# Reading a helical minibinder against NusB, swap by swap

The target is NusB, a transcription antitermination protein, here from a Chloroflexota bacterium: MTDGAPGRPKTRGHGPRRAGRQVALEAVFEAEFGQRTAAAVLDRILAERPPGASAATLARAVVEGVVGDRQGIDDLIAATAPAYPVQALARIDRALLRCALSEVLHCPATPQRAAIAEWVELARTYSGEPARRLVNGVLGRVAATMAPGPPEHPAREGPTARQEGARDRVDLRSDEEDRRRAAGRR

The binder is a 91-residue minibinder, and it starts as: MTEEERKERFRKIEEKKEKAKENPPDVTPEQAKEMAEKFLKILEKKGKKASRSYATIKAYQELEYPFDEEFFKEYIDDLDDLDDLDDLDDE

Predicted starting complex, target first:
């Protein structure tokens, strides 16, 4: 039940990004009902219930990627989960996949493993275990094709230190599964 | 209620959702807002908290087929991961 994850110390640091993901999911999912675009829903949410700058920035980036790269995202879903035609997915499952792929593909500031873990958990929360497995499989296959080693950020266009890639990643994870028990509360 | 009975209820809900995809009902933002408020009140009475986004998404999901308040109350008793959603309300 309890675990080596120290209490849930990171939850406060993760809250704004999780809030941003949930806002993005709300916008993309509501748009599936055809009455407003995801962008319009997001604008309303951010005006009525601003989640904080970091969360708002992430929510905007995710929704913009879904809208601007819809076909590319849908092509990836079809290629990595051919048994699940995009048009036949439940609305929530399609929204989950589109948002998750948007973050993984278009939000380089998010550590890839963190984004995957969070969207896999959101899939379980909002749709259930079959969706968790589907999202995990799609994101895992996409991640496997993207990067043999995440480089440092090419935040500048200028010349970079050559192979000094001495930049390291700091591994903050630890026992992602060991924090099972997941319910630190009970 | 046994675990087999709960799994069968979930399966029936999923079947209704699959059928709704072929003839989706009209769900307006106003209906979703009203249902979301109801969900938040139910969660509060059971000592659970959830973000507005969670309640709104679940409201749209439940409005894709006729609402069954008693089934929802049993469903939220089975959700272990509602605790992750509380972090949004504590900000």
């Amino acid at each position: 039940m309890t675990d080596g994850a120290p209490g849930r110390p990171k939850t406060r640091g993760h809250g704004p990004r999780r809030a941003g993901r949930q806002v993005a999911l709300e916008a993309v999912f509501e748009a599936e009902f055809g009455q407003r675009t995801a962008a319009a829903v997001l604008d309303r949410i951010l005006a009525e219930r601003p989640p904080g700058a970091s969360a708002a920035t992430l929510a905007r980036a995710v929704v913009e990627g879904v809208v601007g790269d819809r076909q590319g995202i849908d092509d990836l879903i079809a290629a990595t989960a051919p048994a699940y035609p995009v048009q036949a997915l439940a609305r929530i499952d399609r929204a989950l996949l589109r948002c998750a792929l948007s973050e993984v593909l278009h939000c380089p500031a998010t550590p890839q493993r963190a984004a995957i873990a969070e969207w896999v958990e959101l899939a379980r929360t909002y749709s259930g275990e079959p969706a968790r497995r589907l999202v995990n499989g799609v994101l895992g296959r996409v991640a496997a094709t993207m990067a043999p080693g995440p480089p440092e950020h090419p935040a500048r266009e200028g010349p970079t230190a050559r192979q000094e890639g001495a930049r390291d990643r700091v591994d903050l994870r630890s026992d992602e599964e060991d924090r099972r028990r997941a319910a630190g509360r009970r | 209620m046994t675990e087999e009975e709960r799994k069968e209820r979930f399966r029936k809900i999923e079947e209704k959702k699959e059928k709704a995809k072929e003839n989706p009902p009209d769900v307006t933002p106003e209906q979703a807002k009203e249902m979301a408020e109801k969900f938040l009140k139910i969660l509060e009475k059971k000592g659970k908290k959830a973000s507005r986004s969670y309640a709104t998404i679940k409201a749209y999901q439940e409005l894709e087929y006729p609402f069954d308040e008693e089934f929802f109350k049993e469903y939220i008793d089975d959700l272990d991961d509602l605790d992750d959603l509380d972090d949004l309300d504590d900000e």

Nothing here comes from the lab: the complexes are modelled, and each change in binding is judged by how a structure prediction model rates the interface.

The site is a mostly helical face of the target. L25, F29 and F33 give it a greasy stripe, with the target's Y126 alongside. Polar and charged groups surround that stripe: Q22, E26 and E30 on one helix, then R49 and R91. In the starting model, the binder's helix 3 covers most of this, using S53, I57, Y60, Q61 and E64. Helix 1 reaches the target's L89 and A90 through K21. Each candidate below is compared with the current lead, meaning the best design so far.

## Helices 2 and 3

Q31E + E62F: a better binder, by prediction, so this pair becomes the current lead. Q31 sits on helix 2 and E62 on helix 3, and neither position has a steady target contact before or after. The pose shifts, and the packing of K21 on L89 and A90 and of L85 on T125 drops out. The contacts don't explain the gain, and nothing here separates the two swaps.

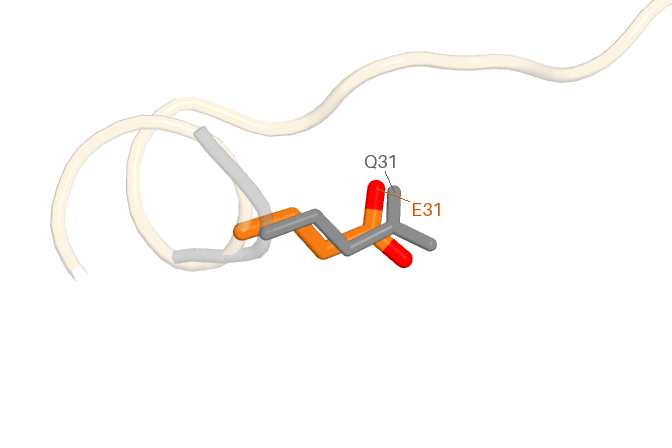
Q31E in close-up, with the old side chain gray, the new one orange and target residues blue; no target residue is close enough to be drawn. Here and below, any dashes link polar atoms that lie close in one sampled model; a bond that most other predictions lack is treated as absent in the text.

Should S53E + Q61D be adopted, the target is expected to be held far more weakly, so the lead stays. In the lead, S53 packs on Q22 and E26 and hydrogen-bonds to E26, while Q61 packs on F29 and hydrogen-bonds to the backbone of Y126. The model can't settle on a trustworthy pose for the candidate, so its new contacts can't be read. One likely problem is that S53E brings a negative charge up to the target's E26.

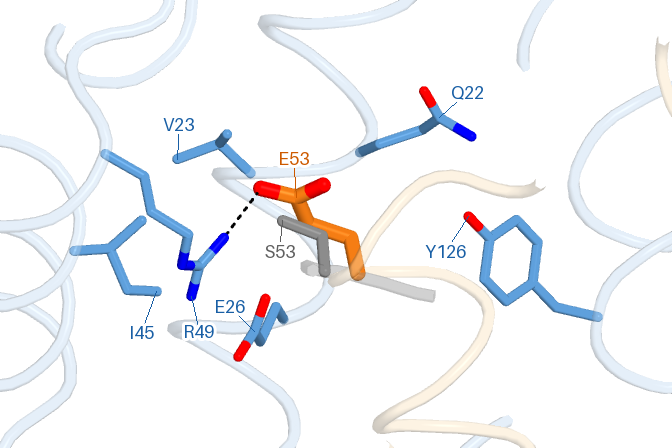
S53E in close-up, with target residues Q22, V23, E26, I45, R49 and Y126.

Scored L40F. Predicted verdict: neutral, and the lead is kept. L40 is on helix 2 and doesn't steadily touch the target as leucine or as phenylalanine. The pose moves a little: K58 picks up a hydrogen bond to the backbone of Y126, and R52 no longer sits near the like-charged R49. Neither change shows up in the predicted binding.

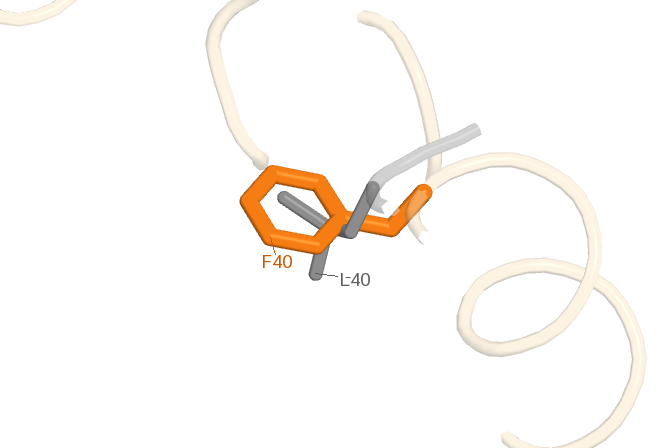
L40F in close-up, the old binder laid onto the new pose; no target residue is close enough to be drawn.

P29L + Y60T in the binder, when compared with the current lead, is predicted to produce looser binding, and it is dropped. At the start of helix 2, P29 packs on Q35 and R36; L29 packs on E30, F33 and Q35 instead. On helix 3, Y60 packs on F29, E30 and F33 and hydrogen-bonds to E30, whereas T60 keeps only F29 and F33. The smaller side chain probably covers too little, though the whole pose differs and P29L may share the blame.

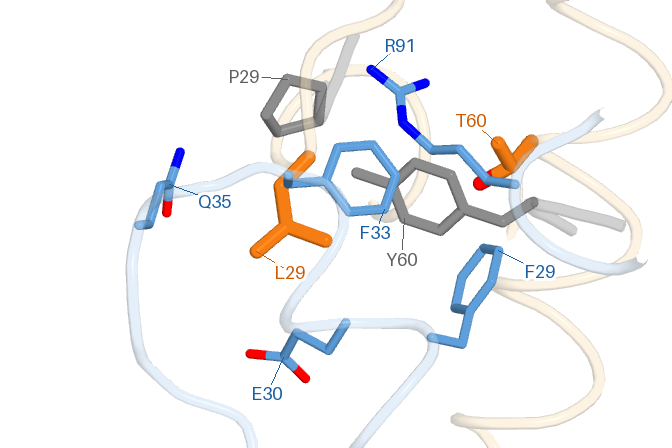
P29L and Y60T in close-up, the old binder laid onto the new pose, with target residues F29, E30, F33, Q35 and R91.

E30A + K58R: a better binder, by prediction, and the new lead. E30, on helix 2, only grazes the target's R36, and A30 touches nothing. K58, on helix 3, is just within reach of T125 and Y126, while R58 packs properly on Y126. Arginine's larger, flatter end group probably suits an aromatic neighbour better than lysine's does.

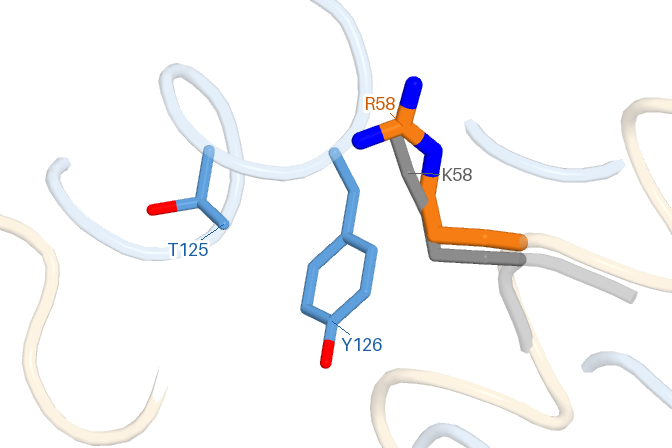
K58R in close-up, with target residues T125 and Y126.

Should A30E be adopted, the target will be held about equally tightly, according to the model; the lead stays as it is. This undoes one half of the previous pair, and E30 goes back to grazing R36. That makes it a useful control: since glutamate and alanine score alike here, K58R probably accounts for most of the preceding gain.

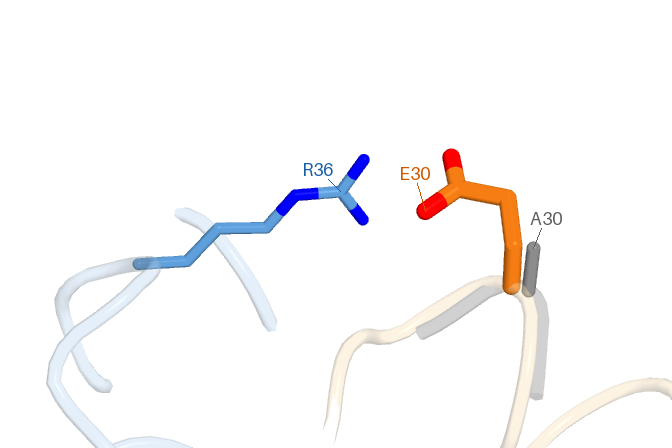
A30E in close-up, with target residue R36.

## Helix 3 from S53 to E64

Scored E64A. Predicted verdict: loss, so E64 stays. This glutamate packs on F33 and R91 and forms a salt bridge with R91. A64 still packs on F33 but has nothing to offer the arginine. As a lone swap it is easy to read: losing the negative charge opposite R91 is the likely cost.

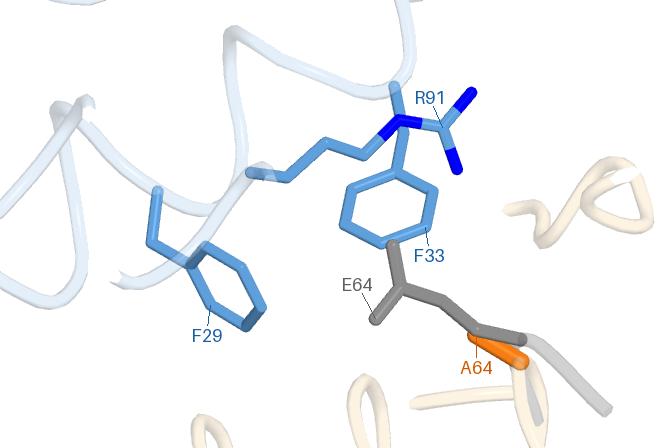
E64A in close-up, with target residues F29, F33 and R91.

S53H + I57V in the binder, when compared with the current lead, is predicted to produce far looser binding, and it isn't carried forward. H53 keeps the hydrogen bond to E26 but packs on V23 rather than on Q22 and E26. V57 holds on to E26, F29 and Y126 but loses L25. Q61 gains packing on I92, which evidently doesn't compensate. The shorter valine may fill the greasy stripe less well, but the pair can't be split.

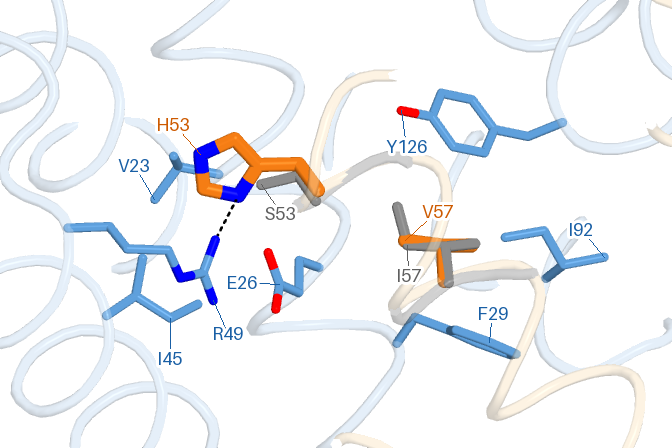
S53H and I57V in close-up, with target residues V23, E26, F29, I45, R49, I92 and Y126.

## Helix 1, helix 3 and the acidic tail

K21I + Q61N: a worse binder, by prediction, and the lead stands. On helix 1, K21 packs on A90, and I21 packs on both L89 and A90, so nothing is visibly lost there. On helix 3, N61 keeps the hydrogen bond to the backbone of Y126 but no longer packs on F29. Asparagine's shorter side chain is a plausible reason, though K21I can't be cleared.

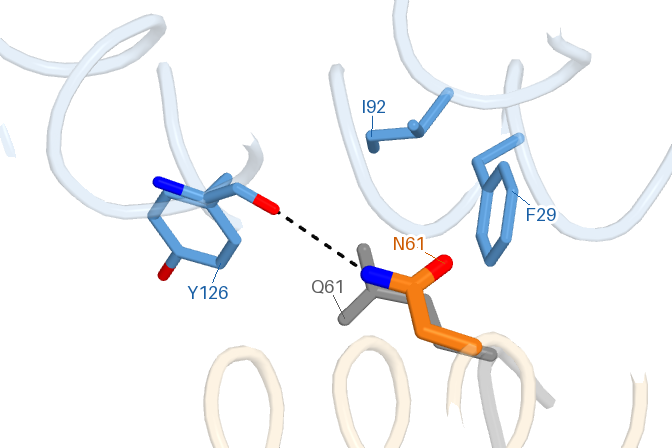
Q61N in close-up, with target residues F29, I92 and Y126.

Should Y60H + D86S be adopted, the target is predicted to be held more weakly, so neither is kept. H60 still packs on F29, E30 and F33 but gives up the hydrogen bond to E30. In the tail, D86 forms a salt bridge with the target's R18, and S86 makes no steady contact. Each swap removes a polar partnership, and either loss could matter.

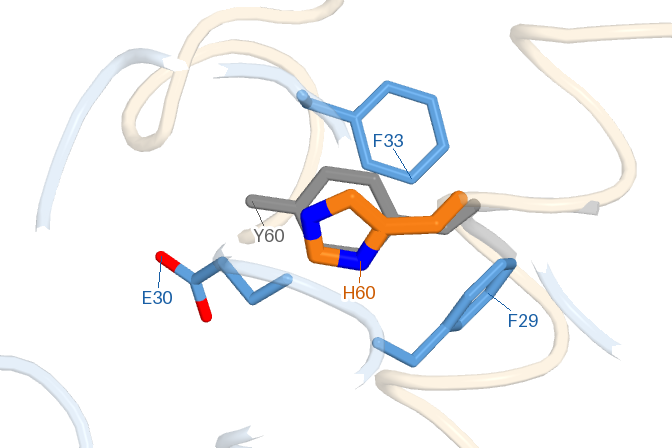
Y60H in close-up, with target residues F29, E30 and F33.

## The loop after helix 3

Scored P66G. Predicted verdict: gain, and a large one, so this becomes the current lead. Position 66 doesn't touch the target with either residue. The pose shifts, however, and contacts appear elsewhere: P25's backbone hydrogen-bonds to R91, R58 hydrogen-bonds to the backbone of Y126, and D90 packs on R18. Glycine is more flexible than proline, which may let the rest of the binder settle better.

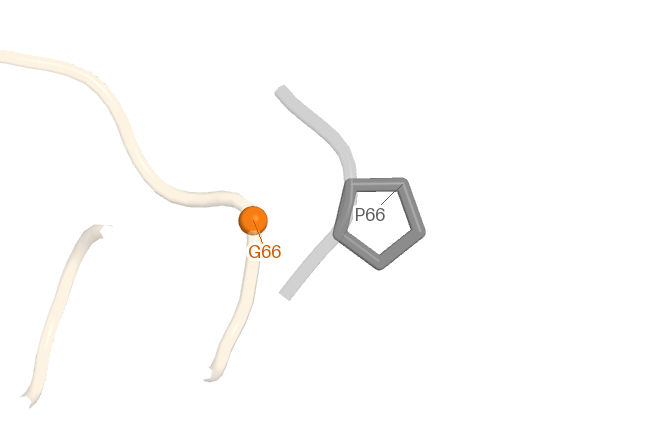
P66G in close-up; no target residue is close enough to be drawn.

## Helices 1 and 3 together

R52L + E64Q in the binder, when compared with the current lead, is predicted to produce looser binding, and the lead is unchanged. L52 packs on R49 much as R52 does. Q64 still packs on F33, but its salt bridge with R91 becomes an uncharged hydrogen bond, which is probably weaker. The pose also shifts, and K17 on helix 1 loses its contacts with A90, D93 and S127.

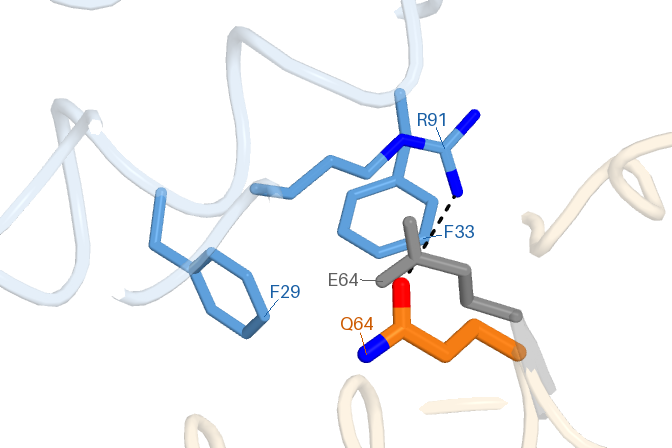
E64Q in close-up, with target residues F29, F33 and R91.

K17G + Q61E: a far worse binder, by prediction, and it is set aside. K17 packs on A90, forms a salt bridge with D93 and hydrogen-bonds to S127; glycine has no side chain to do any of that. E61 still packs on F29 but loses the hydrogen bond to the backbone of Y126. K21 and P25 lose their contacts too, while S51 gains hydrogen bonds to Q22 and Y126. The two swaps can't be ranked.

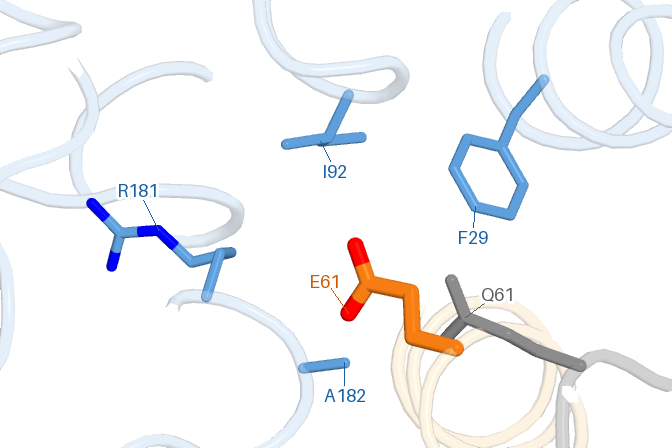
Q61E in close-up, the old binder laid onto the new pose, with target residues F29, I92, R181 and A182.

Should I57R + R58V be adopted, the target is expected to be held far more weakly, so the lead remains. I57 packs on L25, E26, F29 and Y126; R58 packs on Y126 and hydrogen-bonds to the backbone of T125 and Y126. The candidate has no dependable pose, so its contacts stay unknown. A charge placed against the greasy stripe is a likely culprit, but R58V came along with it.

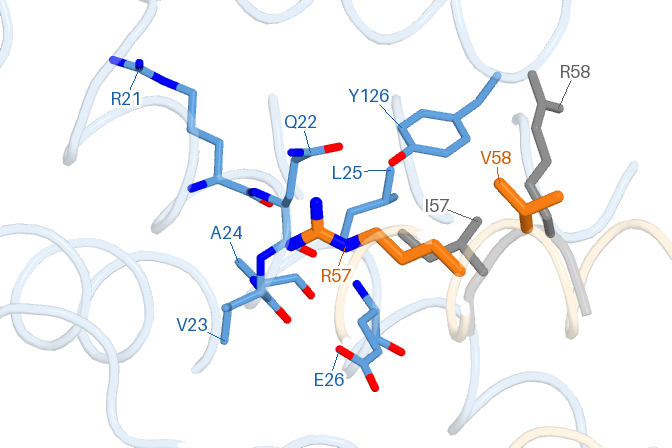
I57R and R58V in close-up, the variant laid onto the earlier design's pose, with target residues R21, Q22, V23, A24, L25, E26 and Y126.

Scored I57K. Predicted verdict: a heavy loss, and isoleucine stays. This time position 57 changes alone, and the model again finds no reliable pose. A lysine charge probably sits badly among L25, F29 and Y126, even with E26 close by.

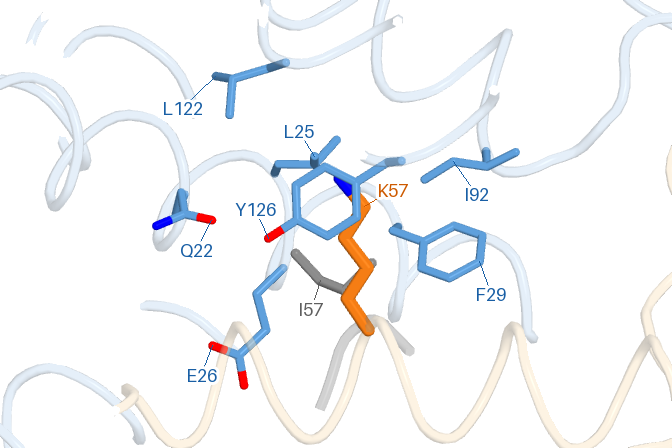
I57K in close-up, the variant laid onto the earlier design's pose, with target residues Q22, L25, E26, F29, I92, L122 and Y126.

Y60W + E64F in the binder, when compared with the current lead, is predicted to produce much looser binding, and it goes no further. W60 packs on F29, E30 and F33 but lacks the hydrogen bond to E30. F64 packs on F33 and R91 without the salt bridge. K17's contacts with A90, D93 and S127 vanish as the pose shifts. Extra aromatic bulk apparently doesn't replace the lost polar pairings.

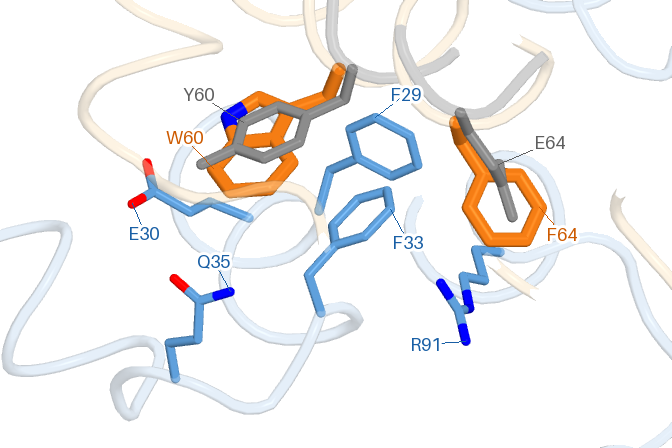
Y60W and E64F in close-up, the old binder laid onto the new pose, with target residues F29, E30, F33, Q35 and R91.

K17R + A50P: a worse binder, by prediction, so the lead stands. R17 keeps the salt bridge with D93 and the hydrogen bond to S127, adds one to that residue's backbone, and loses the packing on A90. A50, in the loop before helix 3, touches nothing before or after. D90 also loses its hold on R18. The contacts don't say which swap is responsible.

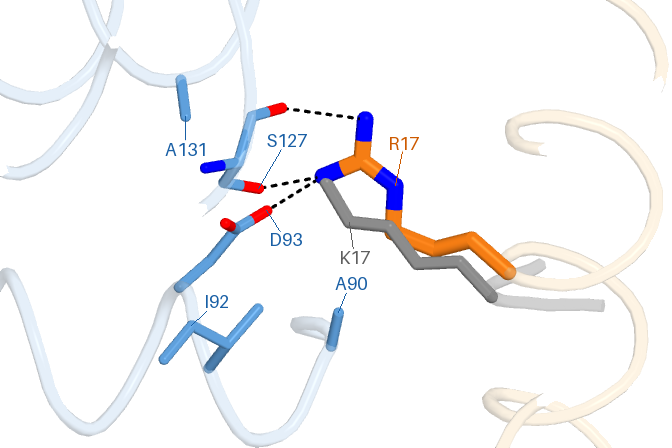
K17R in close-up, with target residues A90, I92, D93, S127 and A131.

## The finished design

The overall best is the P66G lead, which carries Q31E, E62F, E30A, K58R and P66G, and is predicted to bind far better than the start: MTEEERKERFRKIEEKKEKAKENPPDVTPAEAKEMAEKFLKILEKKGKKASRSYATIRAYQFLEYGFDEEFFKEYIDDLDDLDDLDDLDDE

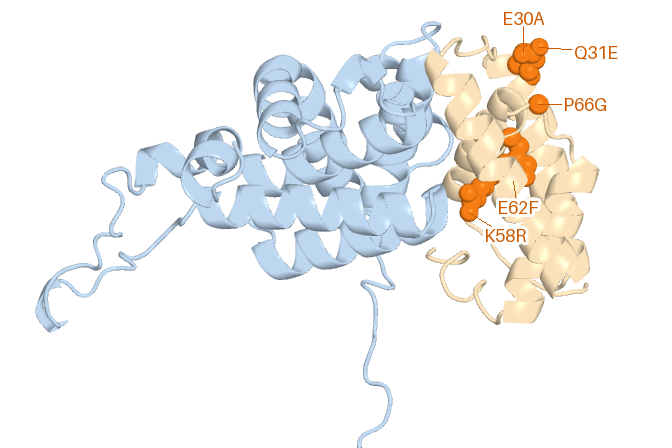
The whole final complex, with the target pale blue, the binder pale orange and the side chains that differ from the start as orange spheres.

## What this target wants from a binder

The predictions favor a helix 3 that is greasy in the middle and polar around it. Position 57 wants an uncharged, greasy side chain against L25, F29 and Y126: lysine alone is heavily penalised, and arginine fares as badly in a pair. Position 60 favors tyrosine, which both packs on the phenylalanines and hydrogen-bonds to E30. Threonine, histidine and tryptophan all lose that bond and all score worse, though always with a second swap.

Position 64 wants a negative charge facing R91. Alanine alone shows this, and the glutamine and phenylalanine pairs agree. Position 61 favors glutamine, which reaches both F29 and the backbone of Y126; asparagine and glutamate each keep only one of these, again in pairs. Serine at 53 looks best left alone beside E26, and arginine at 58 suits Y126. On helix 1, lysine at 17 is the safest choice near D93 and S127, while the acidic tail offers partners for R18.

Avoid putting charge into the greasy stripe or trading a polar pairing for bulk. Don't ignore residues that never touch the target, either: P66G brings the clearest large predicted gain from a single swap, whereas position 30 hardly cares whether it holds alanine or glutamate.